Student: A phenylalanine on one of the target's helices sits among several aromatic side chains of a nanobody. The target is a carrier domain-containing protein from Actinomycetes, possibly just one domain of it.

Target sequence: MTELPSTELPSTTATGTDLDGDPVEVVEAVWARALDMETIDPDDGFFDLGATSTMIVDVVRVLRGRWPDLRIVDVFAHATVRQLAAFLGDG

Starting nanobody: QLQLVESGGGLVQAGGSLRLSCTASGSPGDAGWFRQGPGKEREFVAYISDSDGSTYYADSVKGRFTISRDNAKNTLYLQMNSLKSEDTAVYYCAAFREVDGDLFLVWGKGTRVTVSS

A model of the two together, with the target as the first chain:
């Protein structure tokens, strides 16, 4: 019984980049879904794009699937796709 | 159950200053201030990390607002200087709580700030 074909893993996003992809692509996909947008400019501020407090909590919960130590304050400190992805990539 | 109570709001002239307080019934953890202007979504103002005291501000308030805390009193402060009519809003204290690895957002009741020109 083989469970290894990566192309057969259930995808939770339209990009096929659930949580395993490049951090920039993962963060963009999660936020774009929360904001109901197709894409997000990596340098646009989440709060300028209309992120609500509920969206922030939901995004952090999703991203904790890969980065379990992510905190709400980290989103405020790194309030763009590029900034948050860089923070998550460092560790 | 954590409870947050804001105070210090009021009417102030443009260019003036006001200090908001938020008293928590226990340690609030990471905490901050949000505001909601008439007909607008609730927006981020300022945040302070519990772990190292680092502070973060919305661009619209940087250099004018200062967040601080007094851990002995479980109180969060927002010093607002050089107030503008655009700062008119209900200001909410918020705490981000973690229970059993799950995240919860706790809000205060809000305090109204009106900046008159």
């Amino acid at each position: 019984m083989t469970e290894l074909p990566s192309t057969e893993l259930p995808s939770t996003t339209a990009t096929g980049t659930d949580l395993d992809g490049d951090p920039v692509e993962v963060v963009e996909a999660v936020w774009a879904r929360a904001l109901d947008m197709e894409t997000i400019d990596p340098d646009d501020g989440f709060f300028d794009l209309g992120a609500t407090s509920t969206m922030i909590v939901d995004v952090v919960r999703v991203l904790r699937g890969r980065w379990p130590d992510l905190r709400i304050v980290d989103v405020f400190a790194h309030a763009t796709v590029r900034q948050l992805a860089a923070f998550l990539g460092d560790g | 159950q954590l409870q947050l109570v804001e105070s210090g709001g009021g009417l102030v002239q443009a260019g003036g200053s006001l200090r908001l307080s938020c008293t928590a019934s226990g340690s609030p953890g990471d905490a901050g201030w949000f505001r909601q202007g008439p007909g607008k979504e609730r927006e981020f103002v300022a945040y302070i990390s519990d772990s190292d005291g680092s502070t973060y501000y919305a661009d619209s308030v940087k250099g004018r607002f200062t967040i601080s805390r007094d851990n002995a009193k479980n109180t969060l402060y927002l010093q607002m200087n050089s107030l503008k009519s655009e700062d008119t809003a209900v200001y909410y204290c918020a705490a981000f709580r973690e229970v059993d690895g799950d995240l919860f957002l706790v809000w205060g009741k809000g305090t109204r700030v009106t900046v008159s020109s």

What surrounds that ring?

Tutor: It is target F76, numbering sequentially along each chain rather than by an antibody scheme. Binder F34, F44, Y47 and F96 all touch it. Binder L103 rests against target V60, R64 and I72, while binder E98 forms a salt bridge with that arginine. All structures and binding effects here are computed predictions, with no experimental measurement behind them.

Student: Does binding rise after the binder swap E98D?

Tutor: No, predicted binding stays flat, and the start remains the running best. The shorter acid still pairs with target R64. Elsewhere the binder picks up contacts with target S53, V57 and V73, while its L103 leaves target I72.

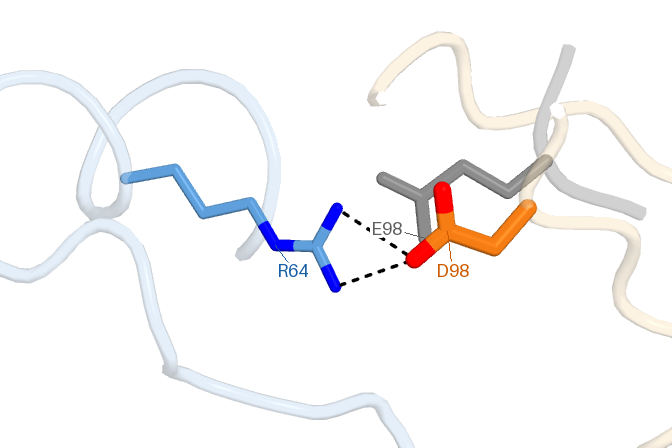
E98D near target R64, with the old binder laid onto the new pose, the old side chain gray, the new one orange and target residues blue. Each close-up shows one of several predicted models, with close polar atoms joined by dashes; the description keeps to bonds found in a majority of the models.

Student: What does D30N do to affinity?

Tutor: It reduces predicted affinity. Binder D30 lies against target V73, whereas the asparagine design has no reliable placement. Since the two side chains are similar in size, the negative charge may be what matters.

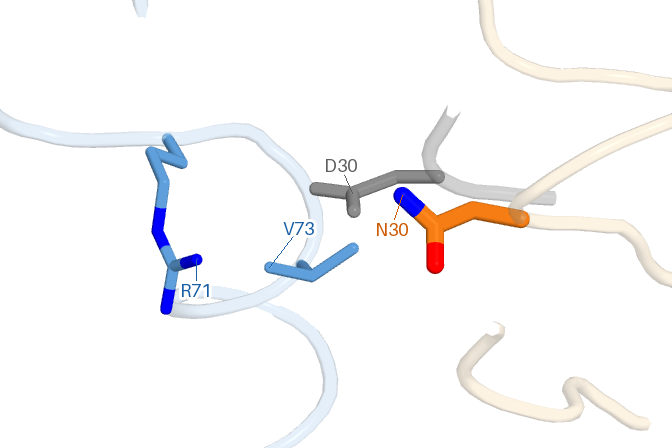
D30N with target R71 and V73.

Student: F96V: keep or toss?

Tutor: Toss; modelled binding worsens. The binder's ring spans target I72 and F76, and with valine the pose becomes uncertain. A short, branched side chain probably cannot reach as far across that surface.

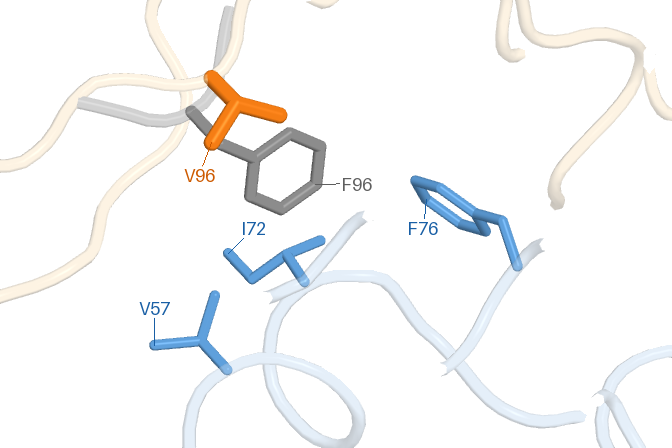
F96V beside target V57, I72 and F76.

Student: True or false: compared with the running best, L103P changes binding very little.

Tutor: True, as predicted, so leucine stays. Proline keeps target I72 and trades target V60 and R64 for V57 and R61. One nonpolar side chain seems to stand in for the other.

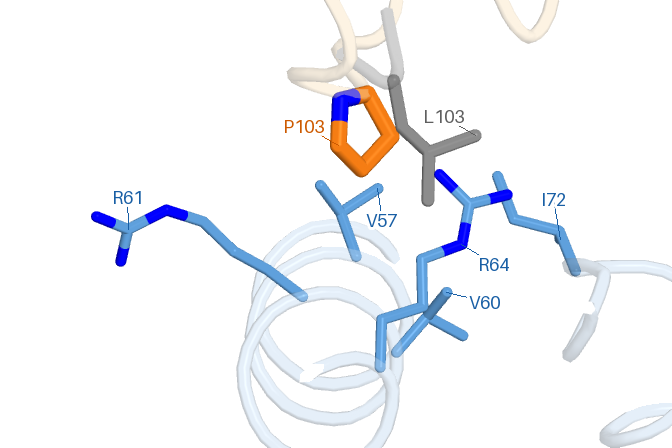
L103P among target V57, V60, R61, R64 and I72.

Student: Does binding rise after D30Y?

Tutor: No, computed binding falls sharply. A bulky neutral ring replaces the small acid beside target V73, and the complex cannot be modelled with confidence. As with asparagine, the missing charge is a plausible cause, perhaps compounded by size.

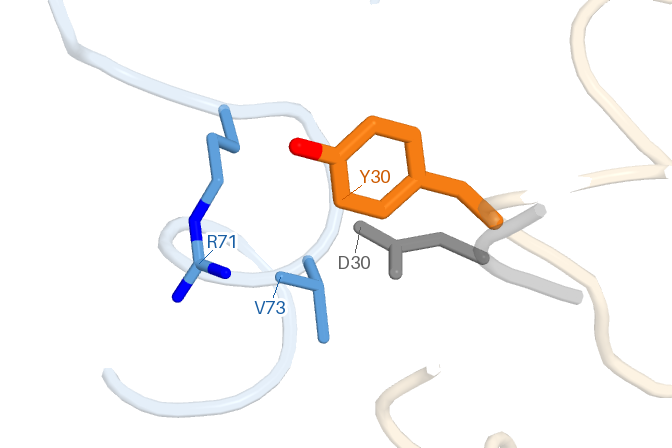
D30Y laid onto the earlier design's pose, with target R71 and V73.

Student: How does F96E affect affinity?

Tutor: It raises predicted affinity, making this the running best. Glutamate gives up target F76 but lies along target R71 and I72 and hydrogen-bonds to the backbone of I72 and V73. Binder L105 also gains target V57 and I72. Backbone NH groups at the start of a helix often lack partners, so a carboxylate may suit this spot better than a ring.

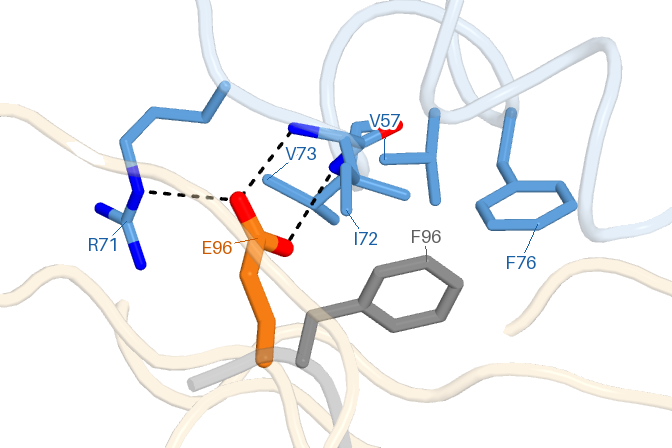
F96E with target V57, R71, I72, V73 and F76.

Student: Keep or toss L103D?

Tutor: Toss; expected binding worsens greatly. Binder L103 touches target V60 and I72, and its backbone hydrogen-bonds to target R61. The aspartate design has no trustworthy pose, but putting a charge against those greasy side chains is likely costly.

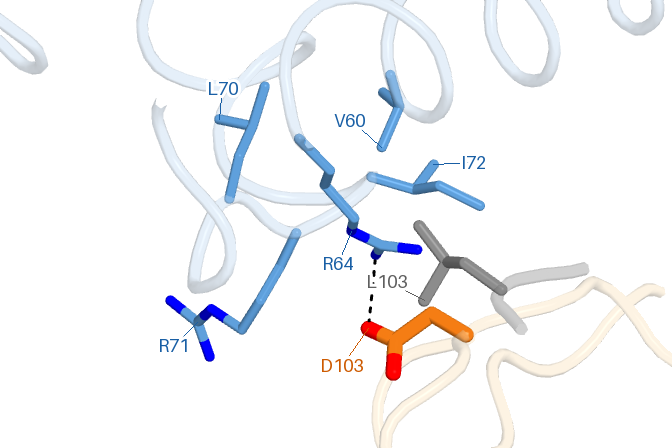
L103D near target V60, R64, L70, R71 and I72.

Student: True or false: F104Y makes little difference to binding.

Tutor: True in the prediction, and the swap is not carried forward. Phenylalanine only grazes target R61 and I72, and tyrosine only grazes target V57 and R61, so the added hydroxyl apparently has little to do.

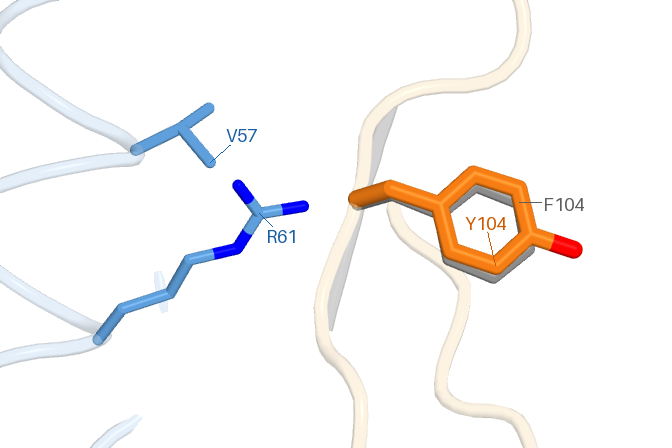
F104Y beside target V57 and R61.

Student: Does S49L increase binding?

Tutor: No, predicted binding falls. Serine hardly reaches target V73; leucine settles against it, but binder D30 loses its own contact with that valine. The larger side chain may be displacing a useful neighbour.

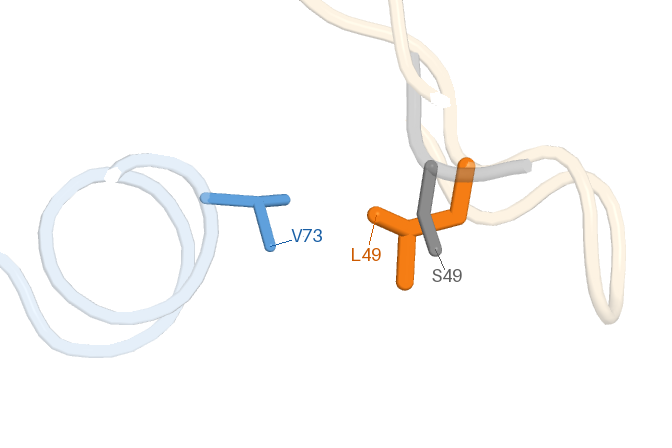
S49L next to target V73.

Student: What do E96V and G101E together do to affinity?

Tutor: They greatly reduce computed affinity and leave the pose unresolved. Valine cannot make binder E96's hydrogen bonds to the backbone of target I72 and V73. Binder G101 only brushes target R64, though glycine may allow a loop shape that glutamate resists. Neither swap can be blamed alone.

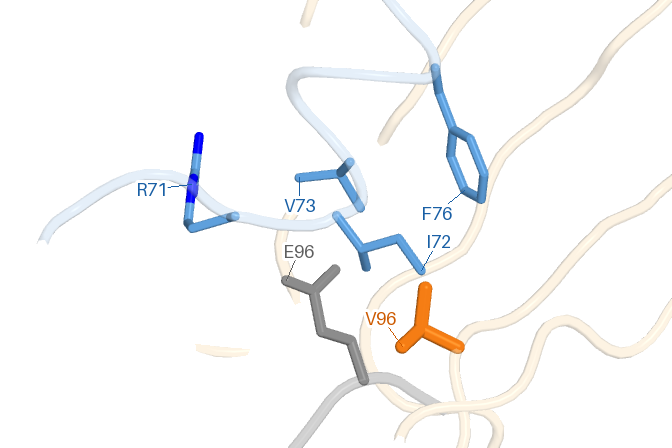
E96V with target R71, I72, V73 and F76.

Student: D30Y, now alongside E96: keep or toss?

Tutor: Toss; predicted binding worsens. In the running best, binder D30 forms a salt bridge with target R71 and touches target V73. Tyrosine touches both but cannot pair charges. Binder E98 picks up a bridge to target R71, apparently without making up the loss.

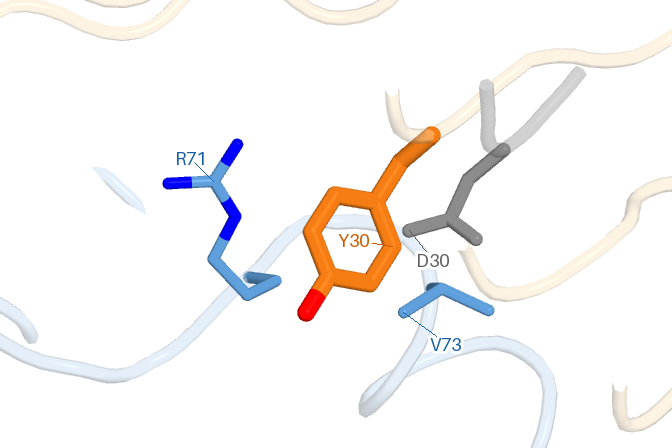
D30Y beside target R71 and V73.

Student: True or false: E96T changes binding very little.

Tutor: False; modelled binding deteriorates. Threonine scarcely meets target I72 and seems too short to replace the glutamate's backbone hydrogen bonds. Binder S51 gains a hydrogen bond to target R71, but the salt bridges from binder D30 to target R71 and binder D102 to target R61 disappear, as does binder L105's contact with target I72.

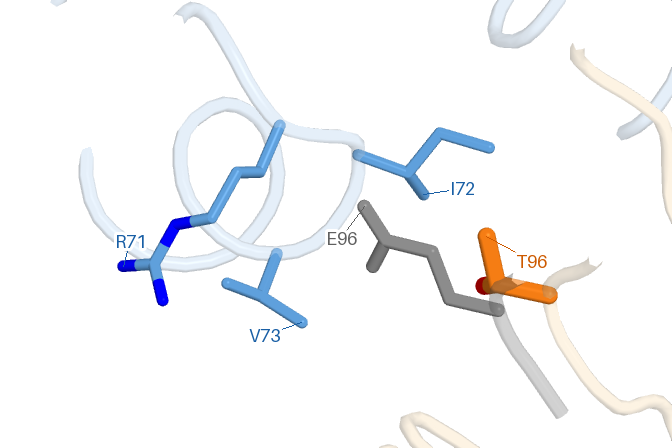
E96T with target R71, I72 and V73.

Student: Does binding rise after T55K plus L103P?

Tutor: Yes, predicted binding rises, and both swaps enter the running best. Binder position 55 has no consistent target contact before or after. Proline keeps leucine's contacts and also nestles against target R61 and R64. The backbone of binder G101 gains a hydrogen bond to target R64, while binder D102 loses its salt bridge. Proline may steady the loop, but it was neutral alone in the starting design, so the credit belongs to the pair.

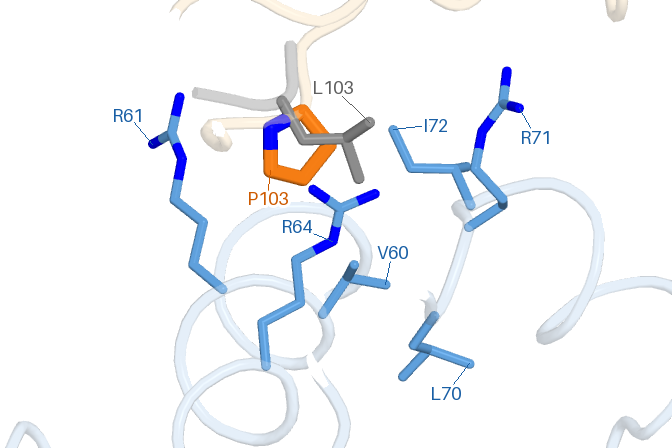
L103P among target V60, R61, R64, L70, R71 and I72.

Student: What happens to affinity with E96Y and L105Y?

Tutor: It drops steeply in the prediction. Binder Y96 touches target I72 and hydrogen-bonds to target R64, but the bonds to the target backbone are gone. Binder Y105 keeps target V57 and I72 and adds S53. Meanwhile binder D30, F34 and P103 lose their interactions with target R71, F76 and V60, respectively. Two big rings may shift the whole fit, though their effects cannot be separated.

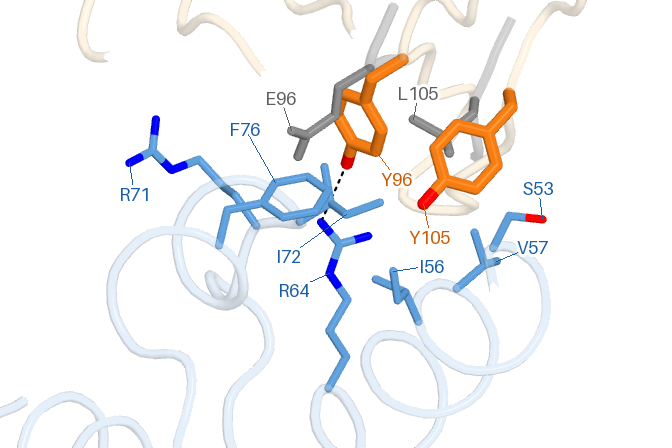
L105Y and E96Y with target S53, I56, V57, R64, R71, I72 and F76.

Student: E98D on this running best: keep or toss?

Tutor: Keep; computed binding improves, giving a new running best. Either acid pairs with target R64, but with aspartate, binder D102 regains its bridge to target R61. This swap was neutral at the start, so the shorter side chain may help only in the altered loop.

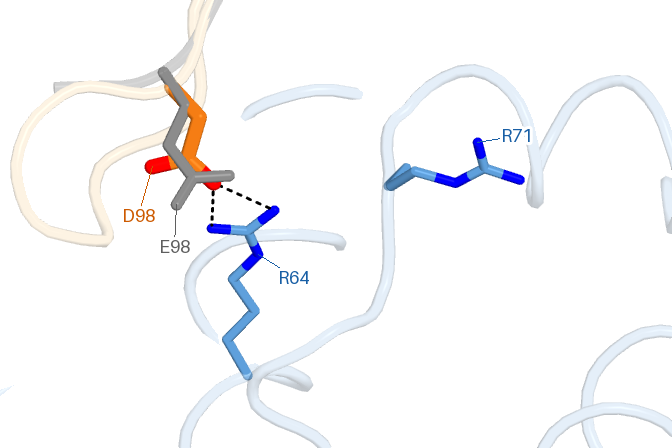
E98D near target R64 and R71.

Student: True or false: Y47T with D102Y leaves binding much the same.

Tutor: False; predicted binding deteriorates badly. Binder T47 retains target V73 but loses F76, and binder Y102 leans on target V57 and R61 in place of the salt bridge. Binder E96 gains a bridge to target R64, yet contacts from binder F34, E41 and R42 to target T52 or S53 vanish. The lost ring, the lost charge or both could be responsible.

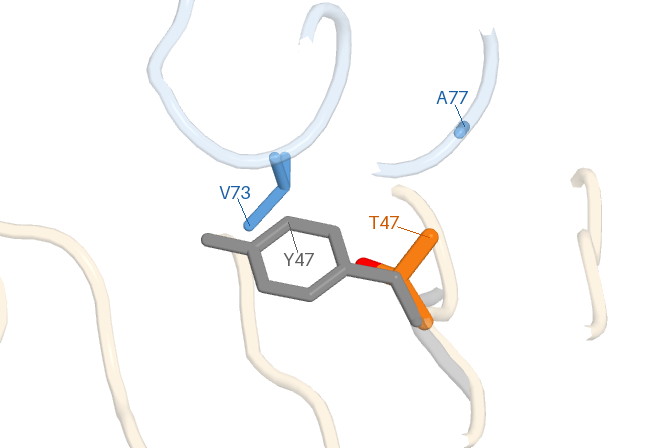
Y47T with target V73 and A77, the old binder laid onto the new pose.

Student: Does binding rise with E96Q?

Tutor: No, it is predicted to fall. Glutamine still lies along target R71 and I72 and bonds to the I72 backbone, but misses that of V73. Binder D102 loses its salt bridge, while binder Y56 gains target V73. With the shape nearly unchanged, this suggests that the charged carboxylate, with two accepting oxygens, matters beyond reach alone.

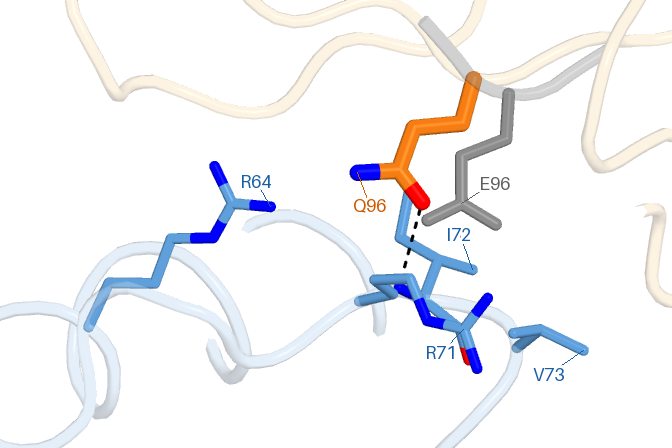
E96Q beside target R64, R71, I72 and V73.

Student: What does Y56R do to affinity?

Tutor: It reduces modelled affinity severely. Tyrosine covers target F76 and A77, whereas arginine merely skims target H78. Binder P103 loses target V60 and its hydrogen bond to R61, and binder L105 loses target V57. A flexible, charged chain seems a poor substitute for a ring on this nonpolar patch.

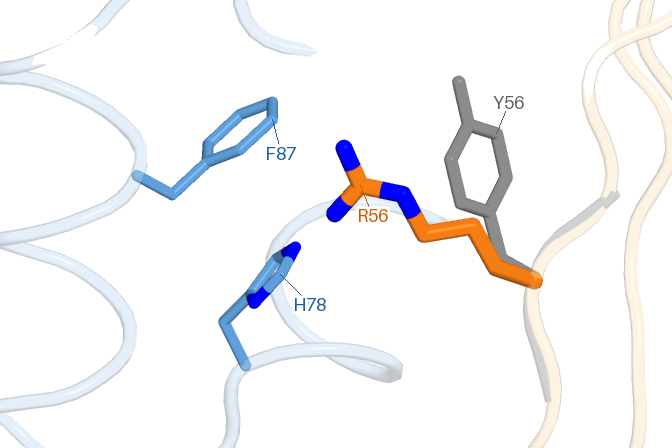
Y56R with target H78 and F87, the old binder laid onto the new pose.

Student: P103V: keep or toss?

Tutor: Either; expected binding is about the same, so proline stays. Valine preserves the backbone hydrogen bond to target R61 and the contacts with target R64 and I72, though it no longer rests on V60 or R61. Proline's ring therefore seems dispensable.

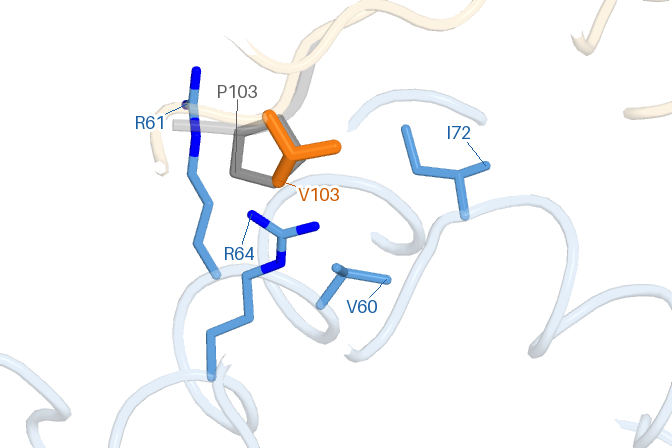
P103V among target V60, R61, R64 and I72.

Student: Which design is best overall?

Tutor: The one carrying T55K, F96E, E98D and L103P. It has a confidently modelled interface and is predicted to bind far better than the start.

Final sequence: QLQLVESGGGLVQAGGSLRLSCTASGSPGDAGWFRQGPGKEREFVAYISDSDGSKYYADSVKGRFTISRDNAKNTLYLQMNSLKSEDTAVYYCAAERDVDGDPFLVWGKGTRVTVSS

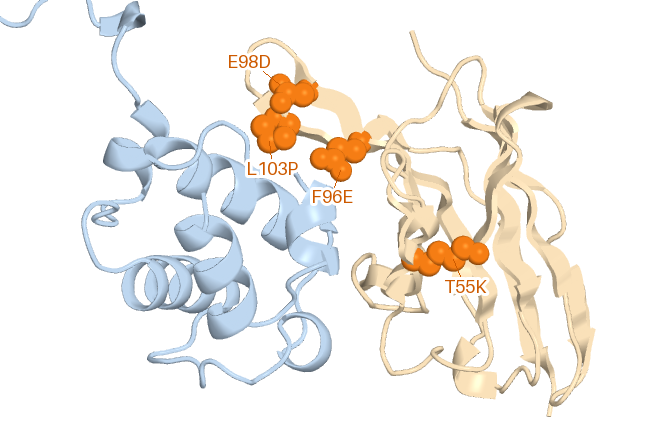
The whole final complex, with the target pale blue, the binder pale orange and side chains that differ from the start as orange spheres.

Student: So what does this target want from a binder?

Tutor: The predictions favor acids facing its arginines: binder D30 for target R71, binder D98 for target R64 and, less directly tested, binder D102 for target R61. At binder 96 they favor glutamate, which bonds to the backbone of target I72 and V73, over phenylalanine, threonine or glutamine.

They also favor keeping binder aromatics F34, F44, Y47 and Y56 around target F76, though only Y56 is tested alone. Binder 103 accepts leucine, proline or valine against target I72, with binder L105 covering target V57 and I72 nearby. At the edge, binder E41, R42 and W107 meet target T52 or S53, but no swap probes them.

The predictions disfavor removing the acid at binder 30 or 96, placing aspartate at 103, crowding 49 with leucine, or trading the ring at 56 for arginine.